Target, a Bacillaceae acetyltransferase (GNAT) domain-containing protein: MDEITVAQMTFEEISPIVPYVIKGRMRVRNTENTIWFGAKLGDEIVGVVSCVLRRSYVYYNSDFVRKEYRKKGIYARLFEERDKFVLTLNRDLIKAKCTPNSLNHYLKNGFVATAKGRSLTPVERRI

Starting antibody Fv, with heavy and light chains each numbered sequentially: VH: QVQLVQSGAEVKKPGASVKVSCKAFGYTFTDHLIHWVRQAPGQGLEWVGWIFPYSGFTNYAQKFQGRVTMTRDTSISTAYMELSRLRSDDTAVYYCARLPGGRSRTYIWGQGTMVTVSS VL: DIQMTQSPSSVSASVGDRVTIACRASESIEDYLNWYQQRPGKAPQLLIYAASRLQSGVPSRFSGSGSGTDFTLTINSLQPEDFATYYCQQAESMTLTFGGGTKLEIK

Backbone model:
Amino acid sequence: MDEITVAQMTFEEISPIVPYVIKGRMRVRNTENTIWFGAKLGDEIVGVVSCVLRRSYVYYNSDFVRKEYRKKGIYARLFEERDKFVLTLNRDLIKAKCTPNSLNHYLKNGFVATAKGRSLTPVERRI
Amino acid sequence: QVQLVQSGAEVKKPGASVKVSCKAFGYTFTDHLIHWVRQAPGQGLEWVGWIFPYSGFTNYAQKFQGRVTMTRDTSISTAYMELSRLRSDDTAVYYCARLPGGRSRTYIWGQGTMVTVSS
Amino acid sequence: DIQMTQSPSSVSASVGDRVTIACRASESIEDYLNWYQQRPGKAPQLLIYAASRLQSGVPSRFSGSGSGTDFTLTINSLQPEDFATYYCQQAESMTLTFGGGTKLEIK
């Protein structure tokens, strides 16, 4: 069984996962300020996260692991890789909008909820 | 003591390639970007790109896309910049640097590496 | 890319003078601006970060101001060691850019 690797990737490298992300009813947006992190099993992209550099904060976005690869620690590894890169950036605030599925992981990683959301919960972490 | 130490001066002919090394001391090499900045004689500073040593991911100035390759060896805390298809206007001092970012005030420049391209 | 324009390109001044150097960004960079001093044959050294904050060990005669697109480095009461070239550099984006430099020469 091939091991899963997690790394910073170009959009072109993660793009095979986009149909799965869209099927999960999530938006995918790539801009020149978007940095991608992917999880691979062989040549197959099985998970993704991103961050977006904004003027006064970094926005965490596109948190997705394909259903059959969940609960294997892949999301946590993706989250850690993104965090390591973000600490090199010239921002001291991270924001995200969490699904119910992701909220607990964000809270465990030092984010706090900033409002009550209907479908998404806004969170932030000052670094 | 935090320090960046670069390889020695190079003389090259047009069309050749050069690879400059930058060894880091006194800090966790994988935690910070390494920038490459050059300066032609009598000219200003020009950003070439950065590498994130943890991941090996790179970001190059558009001017250098296709001619520059930045790599690293984390086992010896060393970053590399290779510039190919050299021409006379690539003659410059090449610096590696850890520049201020985020909340960090810490910065360090290497001593510079003179690359001379002449026929 | 964010373009940084410095003016003037050179200044002649005397010891004791007050000098002002300008830097303009092509779009807002808030306060993500650094100023460097470079003496001949040496690597640049950081003077000012976050537009106005003095780096440790830098004399108080140096000051920085501005935000958004317009920034100023001021040197009060020039000393002999201040004759050097000064660069602004934006730190807002992942693609860094430097100003063209201002050479400060003794009159």
């Amino acid at each position: 069984m091939d091991e899963i690797t997690v790394a910073q990737m170009t959009f072109e490298e993660i793009s095979p996962i986009v149909p799965y992300v869209i099927k999960g009813r999530m938006r995918v947006r790539n801009t020149e300020n978007t940095i991608w992190f992917g999880a691979k099993l062989g040549d197959e992209i099985v998970g993704v996260v991103s961050c977006v550099l904004r003027r006064s904060y970094v926005y965490y976005n596109s948190d997705f692991v394909r259903k059959e690869y969940r609960k294997k620690g892949i999301y946590a590894r993706l989250f850690e890789e993104r965090d390591k890169f973000v600490l090199t950036l010239n921002r001291d605030l991270i924001k995200a909008k969490c699904t119910p599925n992701s909220l607990n992981h964000y809270l465990k990683n030092g984010f706090v909820a900033t409002a009550k959301g209907r479908s998404l919960t806004p969170v932030e972490r000052r670094i | 003591q935090v320090q960046l130490v670069q390889s020695g001066a190079e003389v090259k002919k047009p069309g050749a390639s050069v690879k400059v090394s930058c060894k880091a001391f006194g800090y966790t090499f994988t935690d910070h970007l390494i920038h490459w900045v050059r300066q032609a004689p009598g000219q200003g500073l020009e950003w070439v790109g950065w590498i994130f040593p943890y991941s090996g991911f790179t970001n190059y100035a558009q001017k250098f896309q296709g001619r520059v390759t930045m790599t690293r060896d984390t086992s010896i805390s060393t970053a590399y910049m290779e510039l190919s298809r050299l021409r006379s206007d690539d003659t410059a001092v090449y610096y590696c640097a850890r520049l201020p970012g985020g909340r960090s005030r810490t910065y360090i420049w290497g001593q510079g590496t003179m690359v001379t391209v002449s026929s | 890319d964010i373009q940084m324009t410095q003016s003037p390109s050179s200044v002649s001044a005397s010891v004791g003078d007050r000098v002002t150097i300008a830097c303009r960004a092509s779009e807002s960079i808030e306060d993500y601006l650094n100023w460097y001093q470079q003496r001949p044959g040496k690597a640049p050294q950081l003077l000012i970060y976050a537009a106005s904050r003095l780096q440790s060990g830098v004399p108080s005669r140096f000051s920085g101001s501005g935000s958004g697109t317009d920034f100023t480095l001021t040197i009060n009461s020039l000393q002999p060691e201040d004759f050097a070239t000064y660069y602004c550099q934006q730190a807002e984006s992942m693609t860094l850019t430097f100003g063209g430099g201002t050479k400060l020469e003794i009159k």

All structures and binding outcomes here are computed predictions, not measurements.

## Step 1

Q: Heavy Gly101, in CDR-H3, grazes target Leu89 and Asn90. Does Gly101 to His improve complementarity at the interface?

A: No, predicted binding worsens, and the starting design remains the running best. No reliable pose emerges to show why, though a rigid ring may be hard to accommodate here.

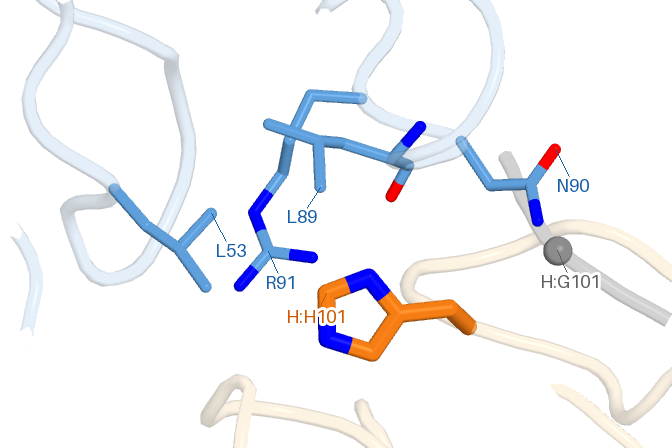
Heavy Gly101 to His near target Leu89 and Asn90, with the old side chain gray, the new one orange and target residues blue. Here and below, any dashes link polar atoms that lie close in one sampled model; the discussion ignores those that don't recur across predictions.

## Step 2

Q: Light Glu92, in CDR-L3, makes a salt bridge and a backbone hydrogen bond to target Arg91. Is Glu92 to Trp likely to harm binding?

A: Yes, it is predicted to be harmful, so Glu92 stays. The new contacts are uncertain. Tryptophan cannot form the salt bridge, but its bulk could equally be the problem.

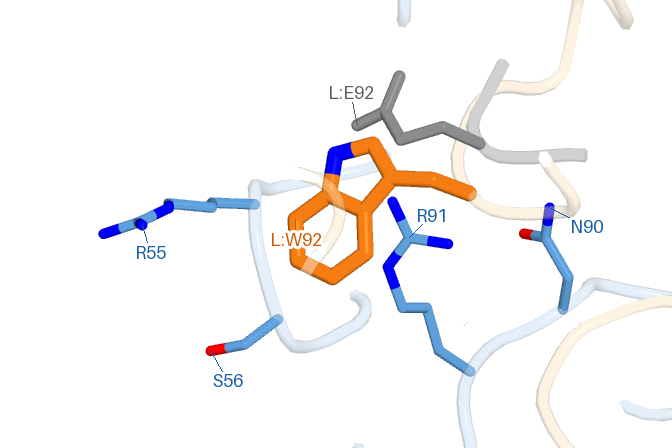
Light Glu92 to Trp beside target Arg55 and Arg91.

## Step 3

Q: Heavy Gly101 has only marginal contact with target Leu89 and Asn90. How does Gly101 to Leu affect affinity?

A: Predicted affinity falls sharply, and glycine is retained. The model cannot place this variant with confidence. Like histidine, leucine carries bulk near the backbone, which may crowd the loop.

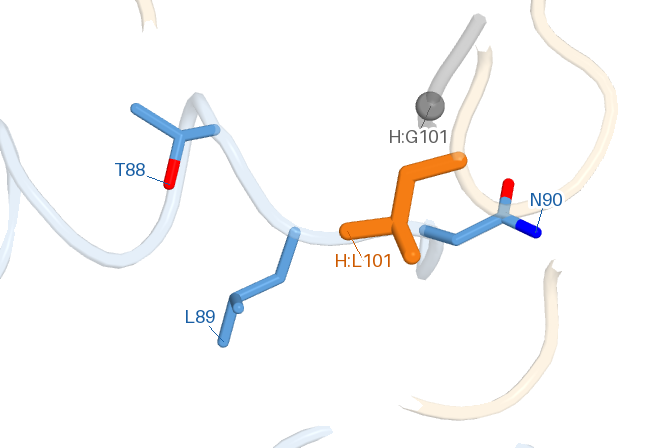
Heavy Gly101 to Leu, overlaid on the earlier pose, with target Thr88, Leu89 and Asn90.

## Step 4

Q: Light Met94, in CDR-L3, rests against target Ile35, Leu53, Phe85 and Leu89. Does binding survive Met94 to Leu intact?

A: Yes, and it is predicted to improve, making this the running best. Leucine keeps only the contacts with the target's strand residues Ile35 and Leu53, so contacts alone do not explain the gain. A less flexible side chain may settle on this hydrophobic patch at lower cost.

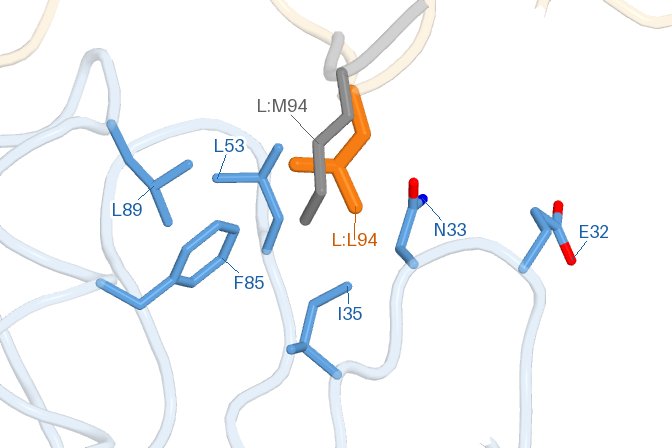
Light Met94 to Leu among target Ile35, Leu53, Phe85 and Leu89.

## Step 5

Q: Heavy Phe52, in CDR-H2, lies against the target's helical Lys84, Phe85 and Thr88. The backbone of heavy Gly102, in CDR-H3, hydrogen-bonds to target Leu89 and Asn90. Does Phe52 to Glu with Gly102 to Arg improve complementarity?

A: No, modelled binding worsens greatly, and the pair is dropped. There is no dependable pose. Putting a charge where a ring covered the helix is plausibly costly, but this step cannot separate the replacements.

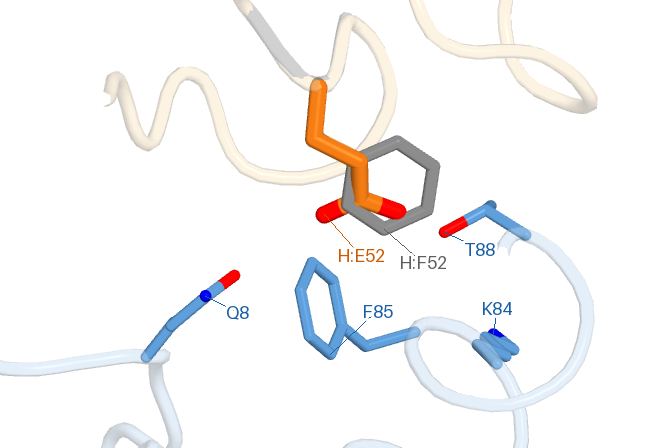
Heavy Phe52 to Glu, overlaid on the earlier pose, with target Lys84, Phe85 and Thr88.

## Step 6

Q: Light Ala91 and Glu92 hydrogen-bond through their backbones to target Asn90 and Arg91 respectively, and the glutamate adds its salt bridge. Is Ala91 to Asp with Glu92 to Val likely to be harmful?

A: No, a large benefit is predicted, and both join the running best. Light Asp91 hydrogen-bonds to target Asn90 through its side chain, while light Val92 keeps the backbone bond and leans on target Arg55. Together they seem to outweigh the lost salt bridge, though neither can be credited alone.

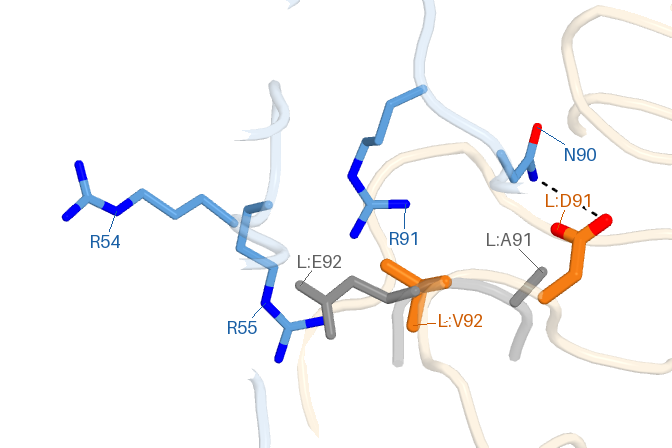
Light Ala91 to Asp and Glu92 to Val, with target Arg55, Asn90 and Arg91.

## Step 7

Q: Heavy Phe52 covers target Lys84, Phe85 and Thr88. What does Phe52 to Ile do to affinity?

A: Computed affinity drops steeply, so phenylalanine stays. The new pose is unresolved, but this single replacement suggests that hydrophobicity is not enough: a short, branched side chain probably cannot cover the helix as a flat ring does.

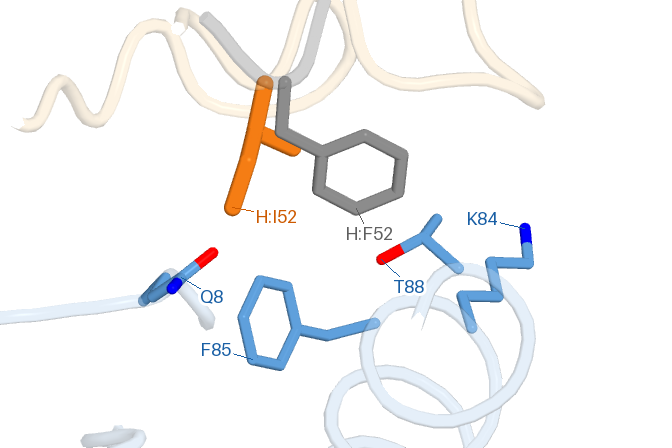
Heavy Phe52 to Ile, overlaid on the earlier pose, with target Lys84, Phe85 and Thr88.

## Step 8

Q: Heavy Ser55, in CDR-H2, hydrogen-bonds to target Gln8. Does binding survive Ser55 to Asp intact?

A: Yes, predicted binding is about the same, and the running best keeps serine. Aspartate bonds to the backbone of target Gln8 but sits near target Glu81, where repulsion may cancel any benefit.

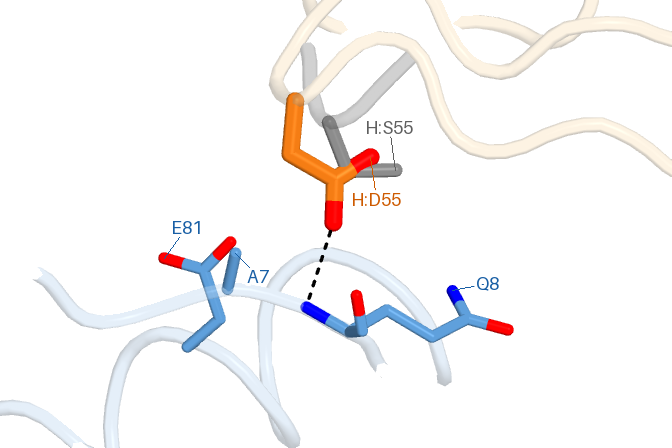
Heavy Ser55 to Asp near target Gln8 and Glu81.

## Step 9

Q: Heavy Leu33, in CDR-H1, sits against target Thr88. Does Leu33 to Tyr improve complementarity?

A: No, predicted binding is far worse, and leucine remains. No trustworthy pose is available, but the larger ring may not fit the space beside the helix.

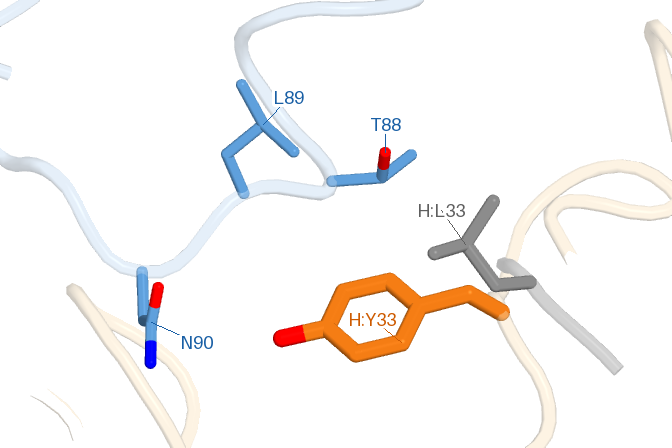
Heavy Leu33 to Tyr with target Thr88, Leu89 and Asn90.

## Step 10

Q: In the running best, heavy Gly101 brushes target Asn90 and heavy Arg103 contacts target Ile127. Is Gly101 to Arg with Arg103 to Lys likely to be harmful?

A: No, the pair is predicted to be neutral, and it is not carried forward. Heavy Arg101 hydrogen-bonds to the backbone of target Leu87 and touches Thr88, while heavy Lys103 meets target Asp92. Position 101 can therefore accept a large residue in this setting, perhaps because arginine is slender near the backbone. A gain at one position could also mask a loss at the other.

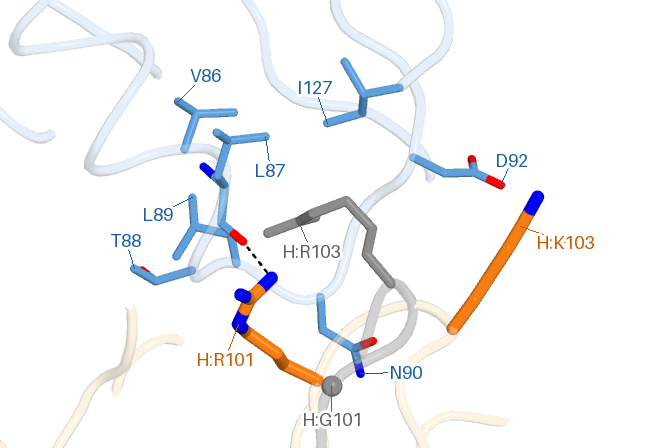
Heavy Gly101 to Arg and Arg103 to Lys, with target Leu87, Thr88, Asp92 and Ile127.

## Step 11

Q: Heavy Gly102 now only skims target Asn90. How does Gly102 to Arg alone affect affinity?

A: Predicted affinity increases, and this becomes the running best. Arg102 lies against target Asn90 and makes a backbone hydrogen bond to it, while heavy Arg103 gains contacts with target Arg91 and Asp92. The replacement may seat the whole loop better. It also points to heavy Phe52 to Glu as the likelier cause of the loss in step 5.

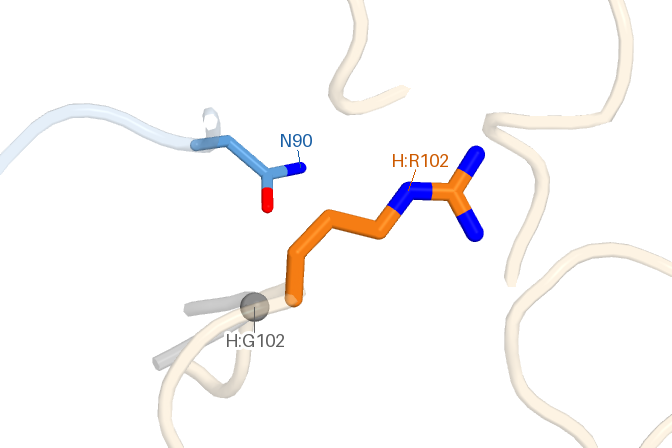
Heavy Gly102 to Arg beside target Asn90.

## Step 12

Q: Light Glu30, in CDR-L1, just reaches target Arg55. Does binding survive Glu30 to Asp intact?

A: Yes, modelled binding is essentially unchanged, and Glu30 stays. Aspartate makes fuller contact with target Arg55, but exchanging one acid for another preserves the charge and seems to matter little.

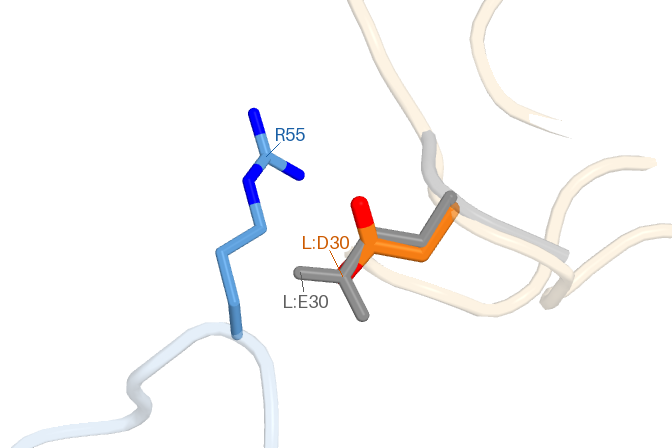
Light Glu30 to Asp beside target Arg55.

## Step 13

Q: Heavy Arg103 now touches target Leu87, Arg91, Asp92 and Ile127, and hydrogen-bonds to the Leu87 backbone. Does Arg103 to Pro improve complementarity?

A: No, predicted binding worsens, so arginine is kept. Proline touches only target Ile127. It lacks arginine's reach and hydrogen-bond donors, which probably accounts for the loss.

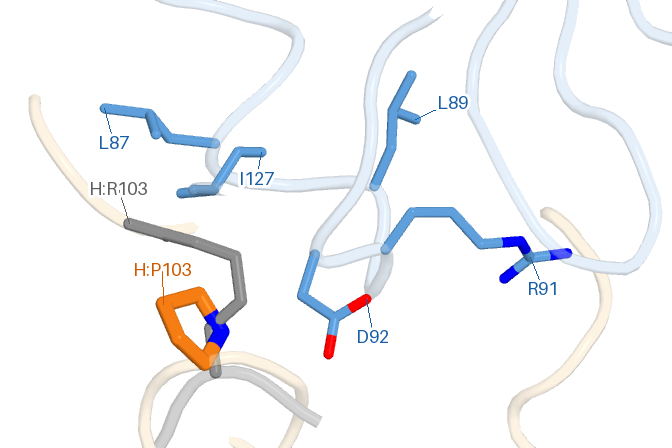
Heavy Arg103 to Pro with target Leu87, Arg91, Asp92 and Ile127.

## Step 14

Q: Heavy Phe52 rests on target Lys84, Phe85 and Thr88. Light Val92 contacts target Arg55 and bonds through its backbone to Arg91. Is Phe52 to Gln with Val92 to Glu likely to be harmful?

A: Yes, it is predicted to be very harmful, and neither is adopted. The contacts cannot be assigned reliably. Earlier designs held a pose with light Glu92, so losing the ring is the stronger suspect, though both may contribute.

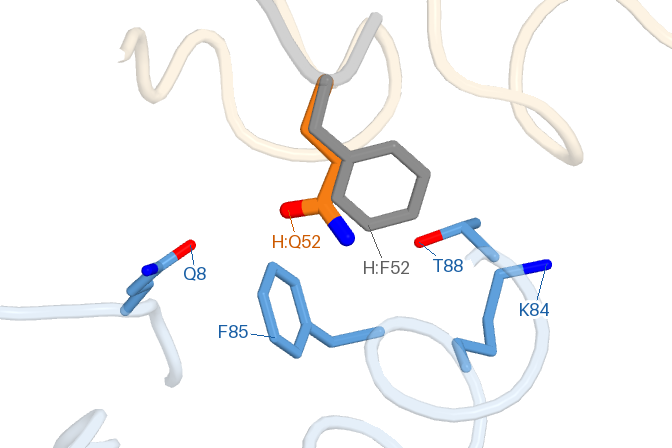
Heavy Phe52 to Gln with target Lys84, Phe85 and Thr88.

## Step 15

Q: Heavy Phe52 covers the same helical patch, and heavy Arg102 engages target Asn90. What does Phe52 to Leu with Arg102 to Glu do to affinity?

A: Expected affinity decreases greatly, and the running best stands. No convincing pose results. Leucine may be a poor substitute for the ring, and the charge reversal may unsettle CDR-H3, but their shares are unknown.

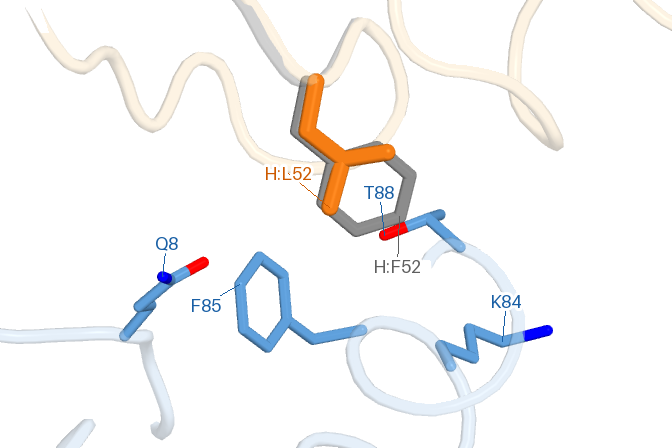
Heavy Phe52 to Leu, overlaid on the earlier pose, with target Lys84, Phe85 and Thr88.

## Step 16

Q: Heavy Leu33 and Phe52 both touch target Thr88, and the ring also meets Lys84 and Phe85. Does binding survive Leu33 to Glu with Phe52 to Met intact?

A: No, predicted binding weakens severely, and both are discarded. The antibody takes a different pose, in which heavy Glu33 forms a salt bridge with target Arg55 and heavy Met52 has no stable contact. One salt bridge apparently cannot make up for the original fit along the helix.

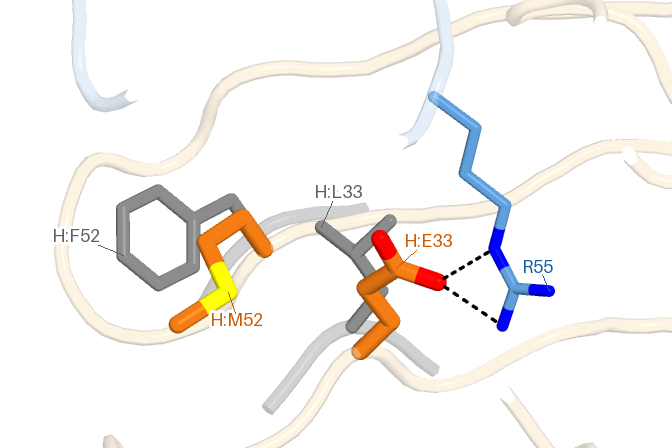
Heavy Leu33 to Glu and Phe52 to Met, with target Arg55 and the old binder overlaid on the new pose.

## Step 17

Q: Heavy Leu33 presses against target Thr88. Does Leu33 to Ala improve complementarity?

A: No, computed binding worsens, and leucine stays. Alanine makes no lasting contact, and other residues shift: heavy Trp50 gains target Thr88, heavy Phe57 trades target Met9 for Phe85, and light Leu94 loses target Ile35. Taken with the tyrosine result, this suggests that the site suits a medium-sized nonpolar side chain.

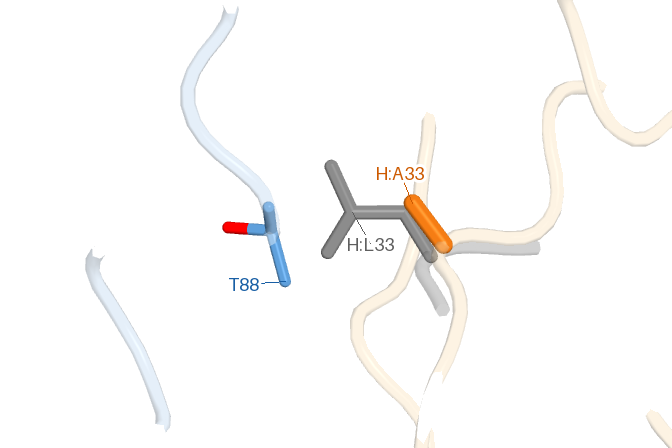
Heavy Leu33 to Ala beside target Thr88.

## What the predictions favor

The best design overall comes from step 11 and is predicted to bind far better than the start. It carries light Met94 to Leu, Ala91 to Asp and Glu92 to Val, plus heavy Gly102 to Arg.

Its sequence: VH: QVQLVQSGAEVKKPGASVKVSCKAFGYTFTDHLIHWVRQAPGQGLEWVGWIFPYSGFTNYAQKFQGRVTMTRDTSISTAYMELSRLRSDDTAVYYCARLPGRRSRTYIWGQGTMVTVSS VL: DIQMTQSPSSVSASVGDRVTIACRASESIEDYLNWYQQRPGKAPQLLIYAASRLQSGVPSRFSGSGSGTDFTLTINSLQPEDFATYYCQQDVSLTLTFGGGTKLEIK

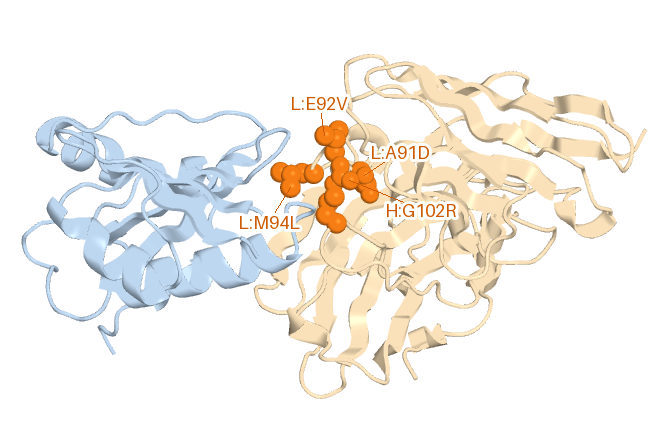
The final complex, with the target pale blue, the binder pale orange and side chains that differ from the start as orange spheres.

Along the target's Lys84, Phe85 and Thr88, the predictions favor an aromatic ring at heavy 52 and a leucine-sized side chain at heavy 33. Heavy Trp50, Tyr54 and Phe57 add aromatic contacts nearby, though they are never varied. The hydrophobic patch at target Ile35 and Leu53 prefers leucine to methionine at light 94.

Around the target loop from Asn90 to Asp92, the predictions favor arginines at heavy 102 and 103, along with a short hydrogen-bond acceptor, light Asp91, paired with a compact nonpolar residue, light Val92, against target Arg55. Aspartate at heavy 55 or light 30 makes little difference.

Above all, the predictions argue against replacing heavy Phe52, since every variant lacking it fares far worse. They also disfavor tyrosine or alanine at heavy 33, histidine or leucine at heavy 101, proline at heavy 103 and tryptophan at light 92.